Side-chain variation in a minibinder against holo-[acyl-carrier-protein] synthase

The target is holo-[acyl-carrier-protein] synthase from Pseudomonadota, with the sequence: MIFGIGTDICDIRRLRATYARRGERFAEKVLGPQELEVFRYRLAKVEARGLSYLATRFSAKEAFSKAIGTGMRTPMSWRACQILNARSGKPEIRLHGPLAAWFEAQGLRAHVSVTDETDYAASFVVVETQET

The starting design is a 75-residue minibinder with the sequence: SLKGREKHLDKVINKFEKEAKKIKDPGLRKLVLKMLKKLRAELKELAKGPTMAQVKVIAMYARQEFMDKMKKRNQ

Predicted complex (target, then binder):
Amino acid sequence: MIFGIGTDICDIRRLRATYARRGERFAEKVLGPQELEVFRYRLAKVEARGLSYLATRFSAKEAFSKAIGTGMRTPMSWRACQILNARSGKPEIRLHGPLAAWFEAQGLRAHVSVTDETDYAASFVVVETQET
Amino acid sequence: SLKGREKHLDKVINKFEKEAKKIKDPGLRKLVLKMLKKLRAELKELAKGPTMAQVKVIAMYARQEFMDKMKKRNQ
């Protein structure tokens, strides 16, 4: 059964302006530890690729927060929800702390798709019950 | 049936694509079309699970969210 769905579009230009103003502190508020490693690596190689990575994760977490119905409020938080690539390259949602416990107790499963272009990132999340 | 779900999914996504092709901002148009391609692929993988009603709800909600975002972008 579908528990919820969410989508989000992030304007990378607006995100770039925020990053220019707040620096690494902004990324550290949004990204969990494993995401930060990827972000820093990509940013050092090509700034635009780093910012696109940040934007895709920002939009995916917004979409997830909508799909679970809480918005960005407890138990949902930015860093408790990481979007990490599997070996196939497919992005997957990995949850931590109280958010993970809550999600598991609800018997939920999440699916995520992220995409980006020069100026925009978009995400789509489906959350379903594991047993119906 | 699985074939029936995929046929309905294609119909809904094709409708989104027609609307997306009319987006004036080329960067946003390209993003939305790329997202629709991924959405089609993801929903086909989920077609083992979702019912026809669920497929409709997912597609309509995604369309509404994207159209609302495009409207705000153009204001």

All structures and binding outcomes described here are computational predictions, not measurements.

The first trial, L28F in the binder's second helix, is expected to hurt binding. It exchanges a branched aliphatic side chain for a larger aromatic one. Neither version of the binder can be placed on the target with confidence, so no contacts explain the difference. The starting sequence remains the working design.

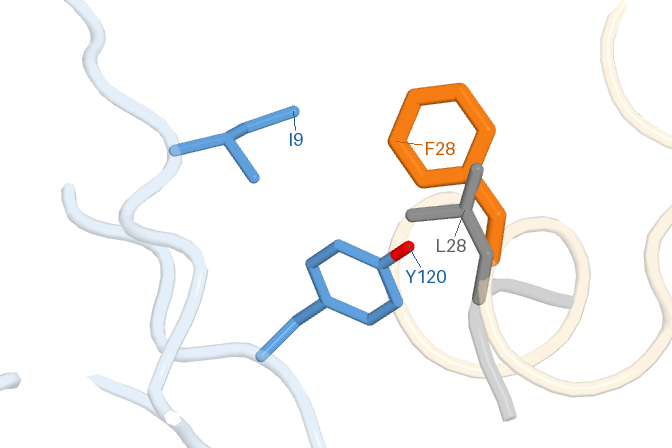
L28F beside target I9 and Y120, with the old side chain in gray, the new one in orange and target residues in blue. Only one of the repeated predictions is pictured each time, with dashes for its possible hydrogen bonds; only those that persist from model to model count as bonds in the text.

The second trial pairs E65S with K69L in the third helix, and together they are expected to help greatly. The binder now adopts a well-defined pose. S65 rests against target I5 and hydrogen-bonds with T7, including its backbone, while L69 lies across target T7, D8 and I9. A small polar residue and a hydrophobic one plausibly fit this strand better than two long, charged ones, although their contributions cannot be separated. Both enter the working design.

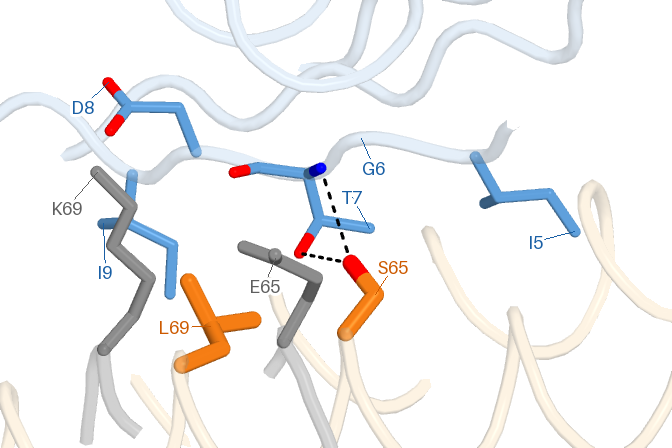
E65S and K69L along target residues I5 to I9, with the old binder laid onto the new pose.

A62E, also in the third helix, is expected to hurt severely. The alanine only grazes target I5, yet with glutamate in its place the binder no longer has a reliable pose. A longer, charged side chain is probably hard to accommodate beside this hydrophobic residue. A62 is retained.

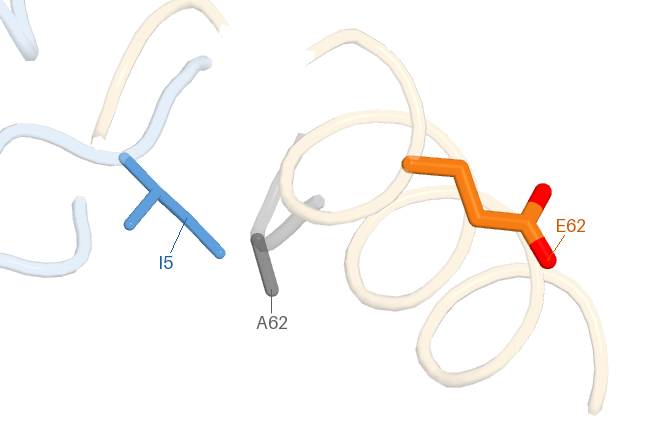
A62E near target I5, with the variant laid onto the earlier design's pose.

In the second helix, L31V is expected to help. Leucine contacts target T115, D116, E117, Y120, A121 and A122, and valine keeps all but A121. Binder K34 and K38 also lose their contacts with target T115. These losses do not explain the gain, though the shorter side chain may sit more comfortably against the strands. V31 is carried forward.

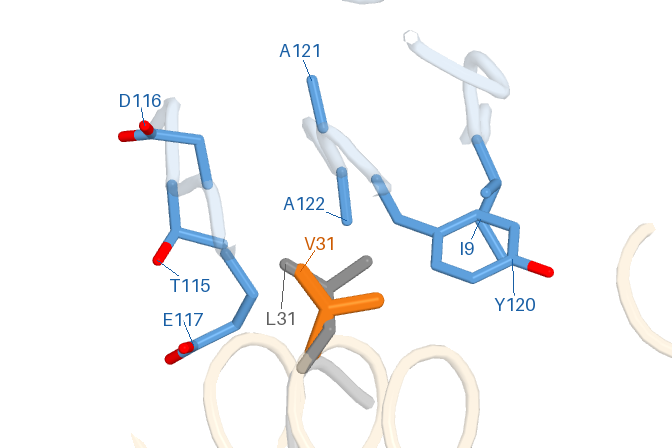
L31V among target I9, T115 to E117 and Y120 to A122.

Combining V31I with L69V is expected to hurt considerably. I31 touches the same target residues as valine did, whereas V69 keeps only target I9 and gives up T7 and D8. Binder S65 also shifts its packing from target I5 to T7. The reduced reach at position 69 is the likelier cause, but this trial alone cannot assign it. Neither mutation is kept.

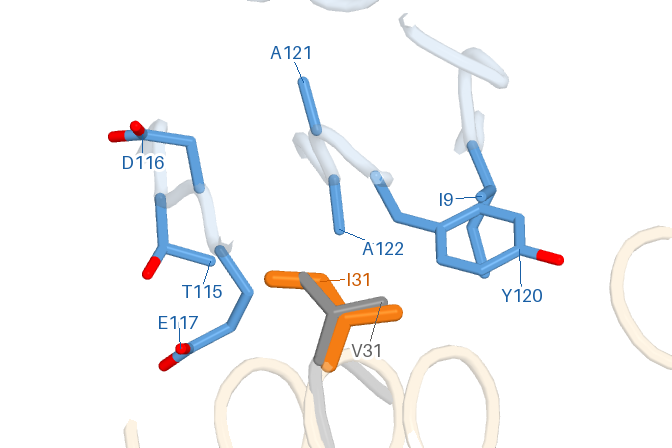
V31I with target I9, T115 to E117 and Y120 to A122.

K34Y is expected to hurt binding by a wide margin. This second-helix lysine lies against target E117 and forms a salt bridge with it. Tyrosine touches target T115 instead, and binder S65 loses its packing against target I5. A neutral ring cannot replace the charge pair, which probably accounts for much of the cost. The working design keeps K34.

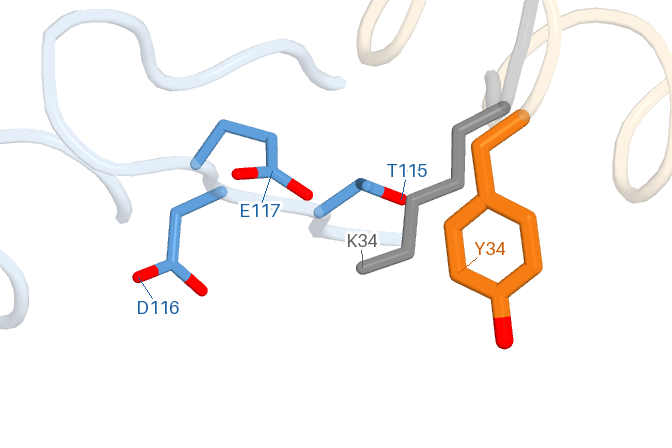
K34Y beside target T115, D116 and E117.

Further along the second helix, E42R is expected to make little difference. Both side chains lie against target H111 and F124. Arginine adds a salt bridge to target E128, and binder K34 and K38 regain contact with target T115. The extra interactions bring no clear predicted benefit, so E42 stays.

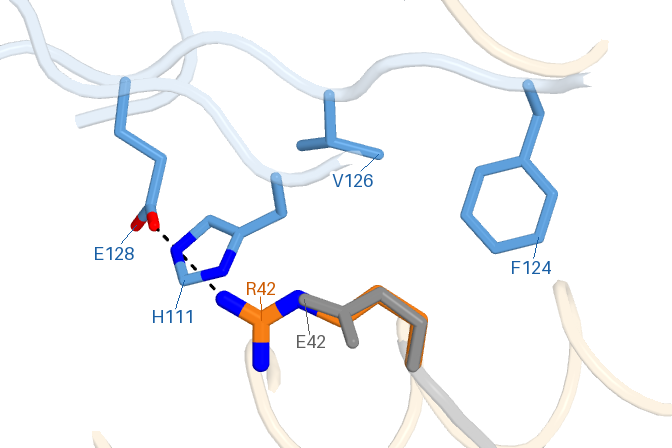
E42R with target H111, F124, V126 and E128.

The loop mutation P50M is expected to help. Proline, between the second and third helices, makes no lasting contact with the target, whereas methionine reaches target I2. Binder L46 also gains packing against target H111, and binder I58 against target I5. The flexible, nonpolar side chain appears to extend the hydrophobic interface, and removing proline may let the adjoining helices settle. M50 joins the working design.

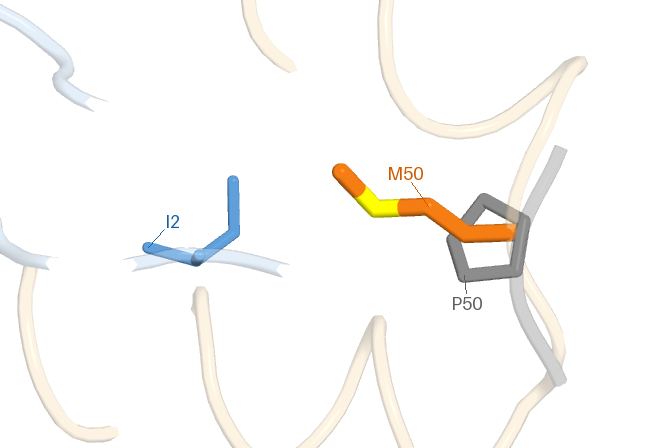
P50M beside target I2.

Binding is expected to be essentially unchanged by L9I in the binder's first helix. Neither leucine nor isoleucine is in steady contact with the target, consistent with a conservative exchange away from the interface. The leucine is kept.

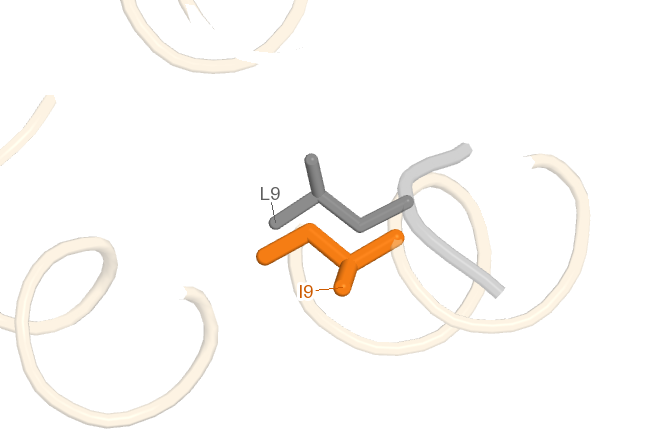
L9I in the binder, with no target residue close enough to be drawn.

L39W, in the second helix, is expected to hurt. Tryptophan preserves leucine's contact with target F124 and also reaches T7, but its neighbours rearrange. Binder V31 loses target T115 as binder K38 gains it, and binder M35 loses target T7. Binder E42 trades a hydrogen bond to target H111 for a salt bridge to target K90. The bulky ring seems to disturb more useful packing than it supplies, and L39 remains.

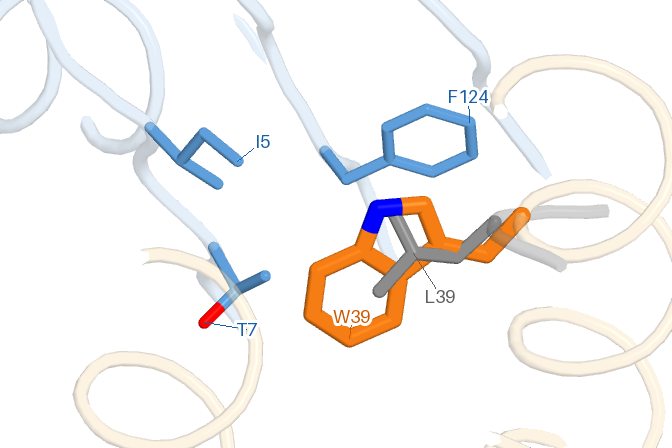
L39W near target I5, T7 and F124.

Tried alone, V31I is expected neither to help nor to hurt. Isoleucine covers the same target residues as valine: T115, D116, E117, Y120 and A122. Although the background now includes M50, this tolerance points to L69V as the damaging half of the earlier pair. The working design retains V31.

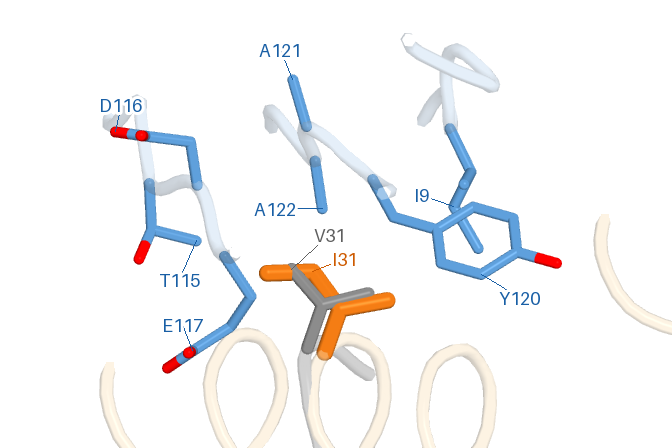
V31I against target I9, T115 to E117 and Y120 to A122.

Little change is expected from E42M. Methionine maintains the packing against target H111 and F124 and adds V126, but forfeits glutamate's hydrogen bond to H111. Binder I58 also loses contact with target I5. The gains and losses may simply offset one another, and the mutation is not adopted.

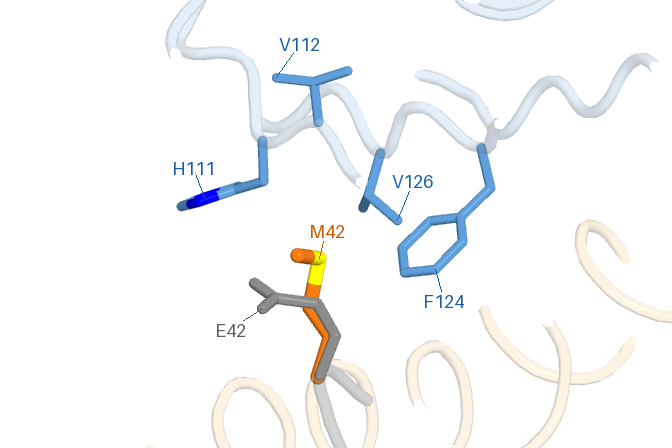
E42M with target H111, V112, F124 and V126.

D25E, in the loop before the second helix, is expected to be neutral. Both acidic residues lie against target Y120 and hydrogen-bond to it. The longer glutamate also forms a salt bridge with target R13, perhaps too exposed to water to add much. D25 stays in place.

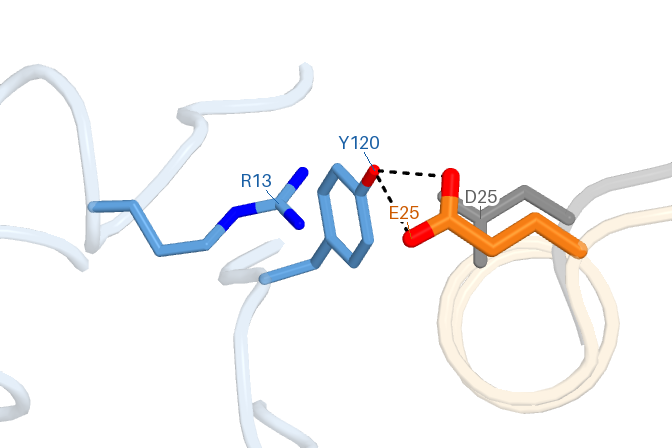
D25E beside target R13 and Y120.

The next trial, L69W, is expected to hurt greatly. Despite its size, tryptophan touches only target I9, where leucine spans T7, D8 and I9. Binder L28 also loses target I9, while binder K38 gains target T115. Since both a smaller and a larger residue lose the same contacts at position 69, shape probably matters here beyond hydrophobicity alone. L69 is retained.

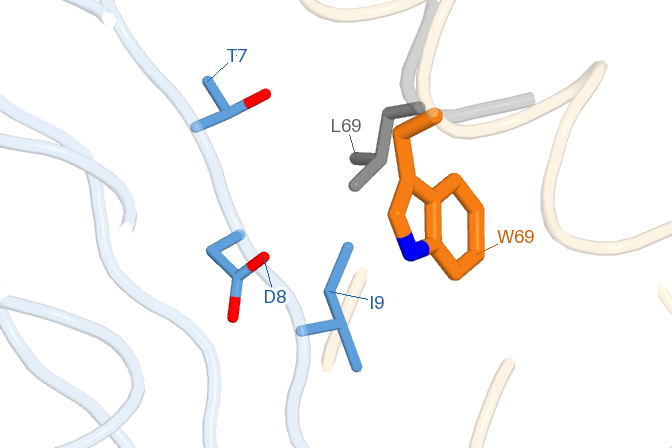
L69W against target T7, D8 and I9.

With A62I, the added bulk is expected to hurt. Isoleucine makes no more than alanine's glancing contact with target I5, and binder I58 loses its packing against that residue. Together with the larger penalty for glutamate, this suggests that position 62 has little room and tolerates negative charge especially poorly. Alanine stays.

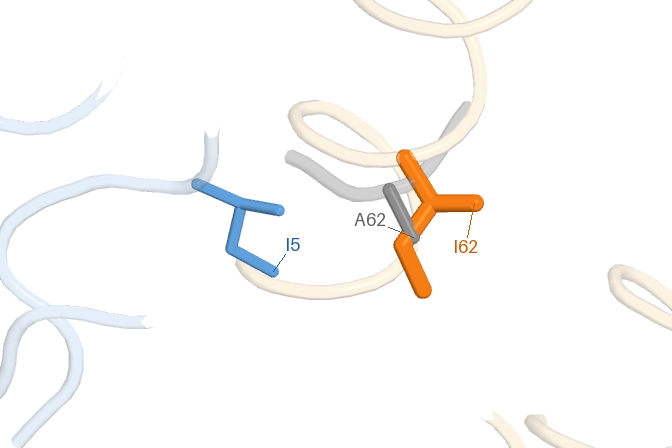
A62I beside target I5.

R73Y, late in the third helix, is expected to leave binding much as it is. Arginine only brushes target I9, whereas tyrosine packs against it and hydrogen-bonds to its backbone. A close approach between the positive charges of binder K72 and target K66 also disappears. These apparently favorable changes do not explain the flat outcome, and R73 is kept.

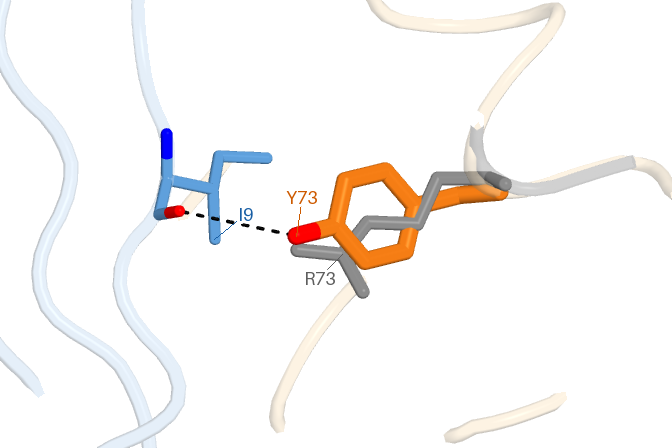
R73Y near target I9.

Earlier in the same helix, I58M is expected to help. Isoleucine contacts target I2 and I5, while methionine contacts only I2, so the contacts alone do not account for the improvement. An unbranched, flexible chain may fit better around target I2, which binder M50 also touches. M58 is taken into the working design.

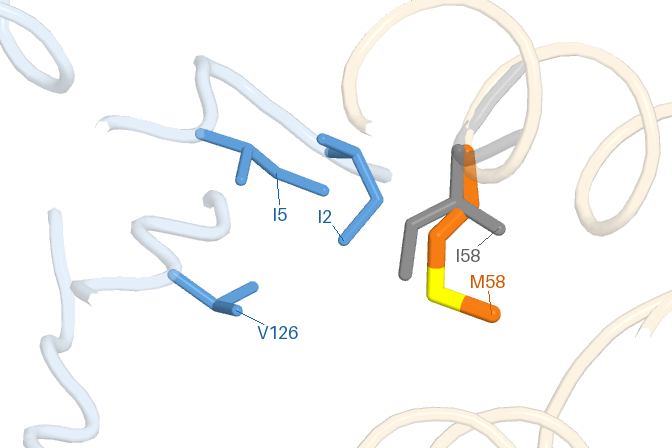
I58M with target I2, I5 and V126.

Together, G27K and V31I are expected to have no appreciable effect. Glycine, in the second helix, scarcely reaches target E117 and Y120, whereas lysine lies against target D119 and Y120 and forms a salt bridge with D119. Meanwhile, position 31 loses target A122, and binder K34 loses its hydrogen bond to the backbone of target D116. The changes may cancel, and neither mutation is carried forward.

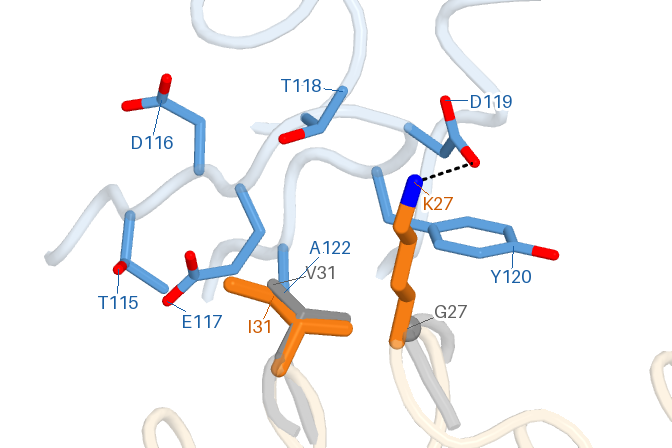
G27K and V31I beside target T115 to Y120 and A122.

The second-helix pair K30S and M35H is expected to hurt. Serine replaces lysine's packing and salt bridge at target E117 with a hydrogen bond, while histidine keeps methionine's contacts with target T7 and A122 and adds F124. Binder K34 and K38 gain contacts with target T115, and binder K72 pairs with target D8. However, binder V31 loses target A122, and binder K34 and S65 lose hydrogen bonds to the target backbone at D116 and T7, respectively. Either the missing charge or the more polar ring could be responsible, and both mutations are set aside.

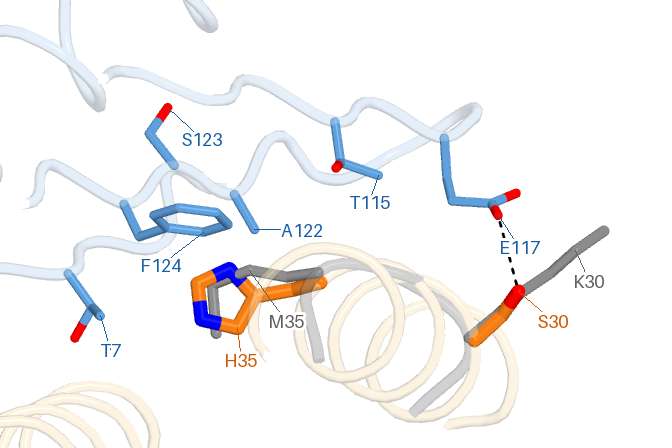
K30S and M35H with target T7, T115, E117 and A122 to F124.

The best design overall carries L31V, P50M, I58M, E65S and K69L. It has a confidently modelled interface and is predicted to bind far better than the starting design. Its sequence is: SLKGREKHLDKVINKFEKEAKKIKDPGLRKVVLKMLKKLRAELKELAKGMTMAQVKVMAMYARQSFMDLMKKRNQ

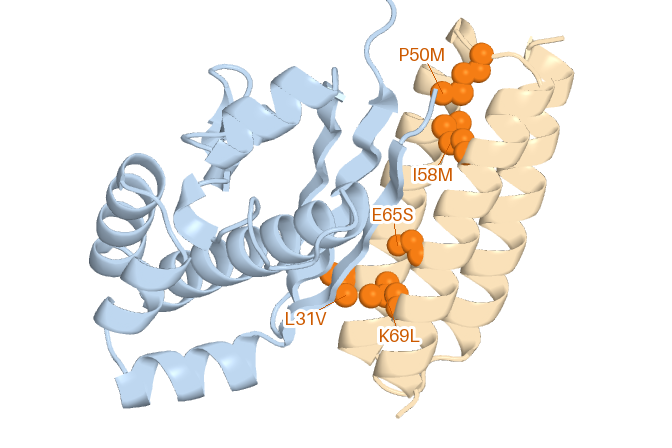
The final complex, with the target in pale blue, the binder in pale orange and side chains that differ from the start as orange spheres.

The predictions favor a binder that lays two helices across the target's strands. On the third helix, they favor a small hydrogen-bonding residue at position 65, facing target T7, together with leucine at 69 to span target T7 to I9. Position 62 is best kept small. Methionines at 50 and 58 suit target I2, alongside binder Y61.

On the second helix, the preferred arrangement has valine or isoleucine at 31, against target T115 to E117 and Y120, flanked by lysines at 30 and 34 that pair with target E117. Binder L28, M35, L39 and L46 provide nonpolar packing that runs from target I9 and Y120 to F124 and V126. Position 42 is permissive, accepting glutamate, arginine or methionine about equally.

The predictions disfavor large aromatic residues at binder positions 34, 39 and 69, and less certainly at 28, along with bulk or negative charge at 62 and, by inference, a shorter side chain at 69. Additional salt bridges to target R13 or E128 bring no clear advantage. Modelled binding to this surface appears to depend more on how well each side chain fits than on how many residues it touches.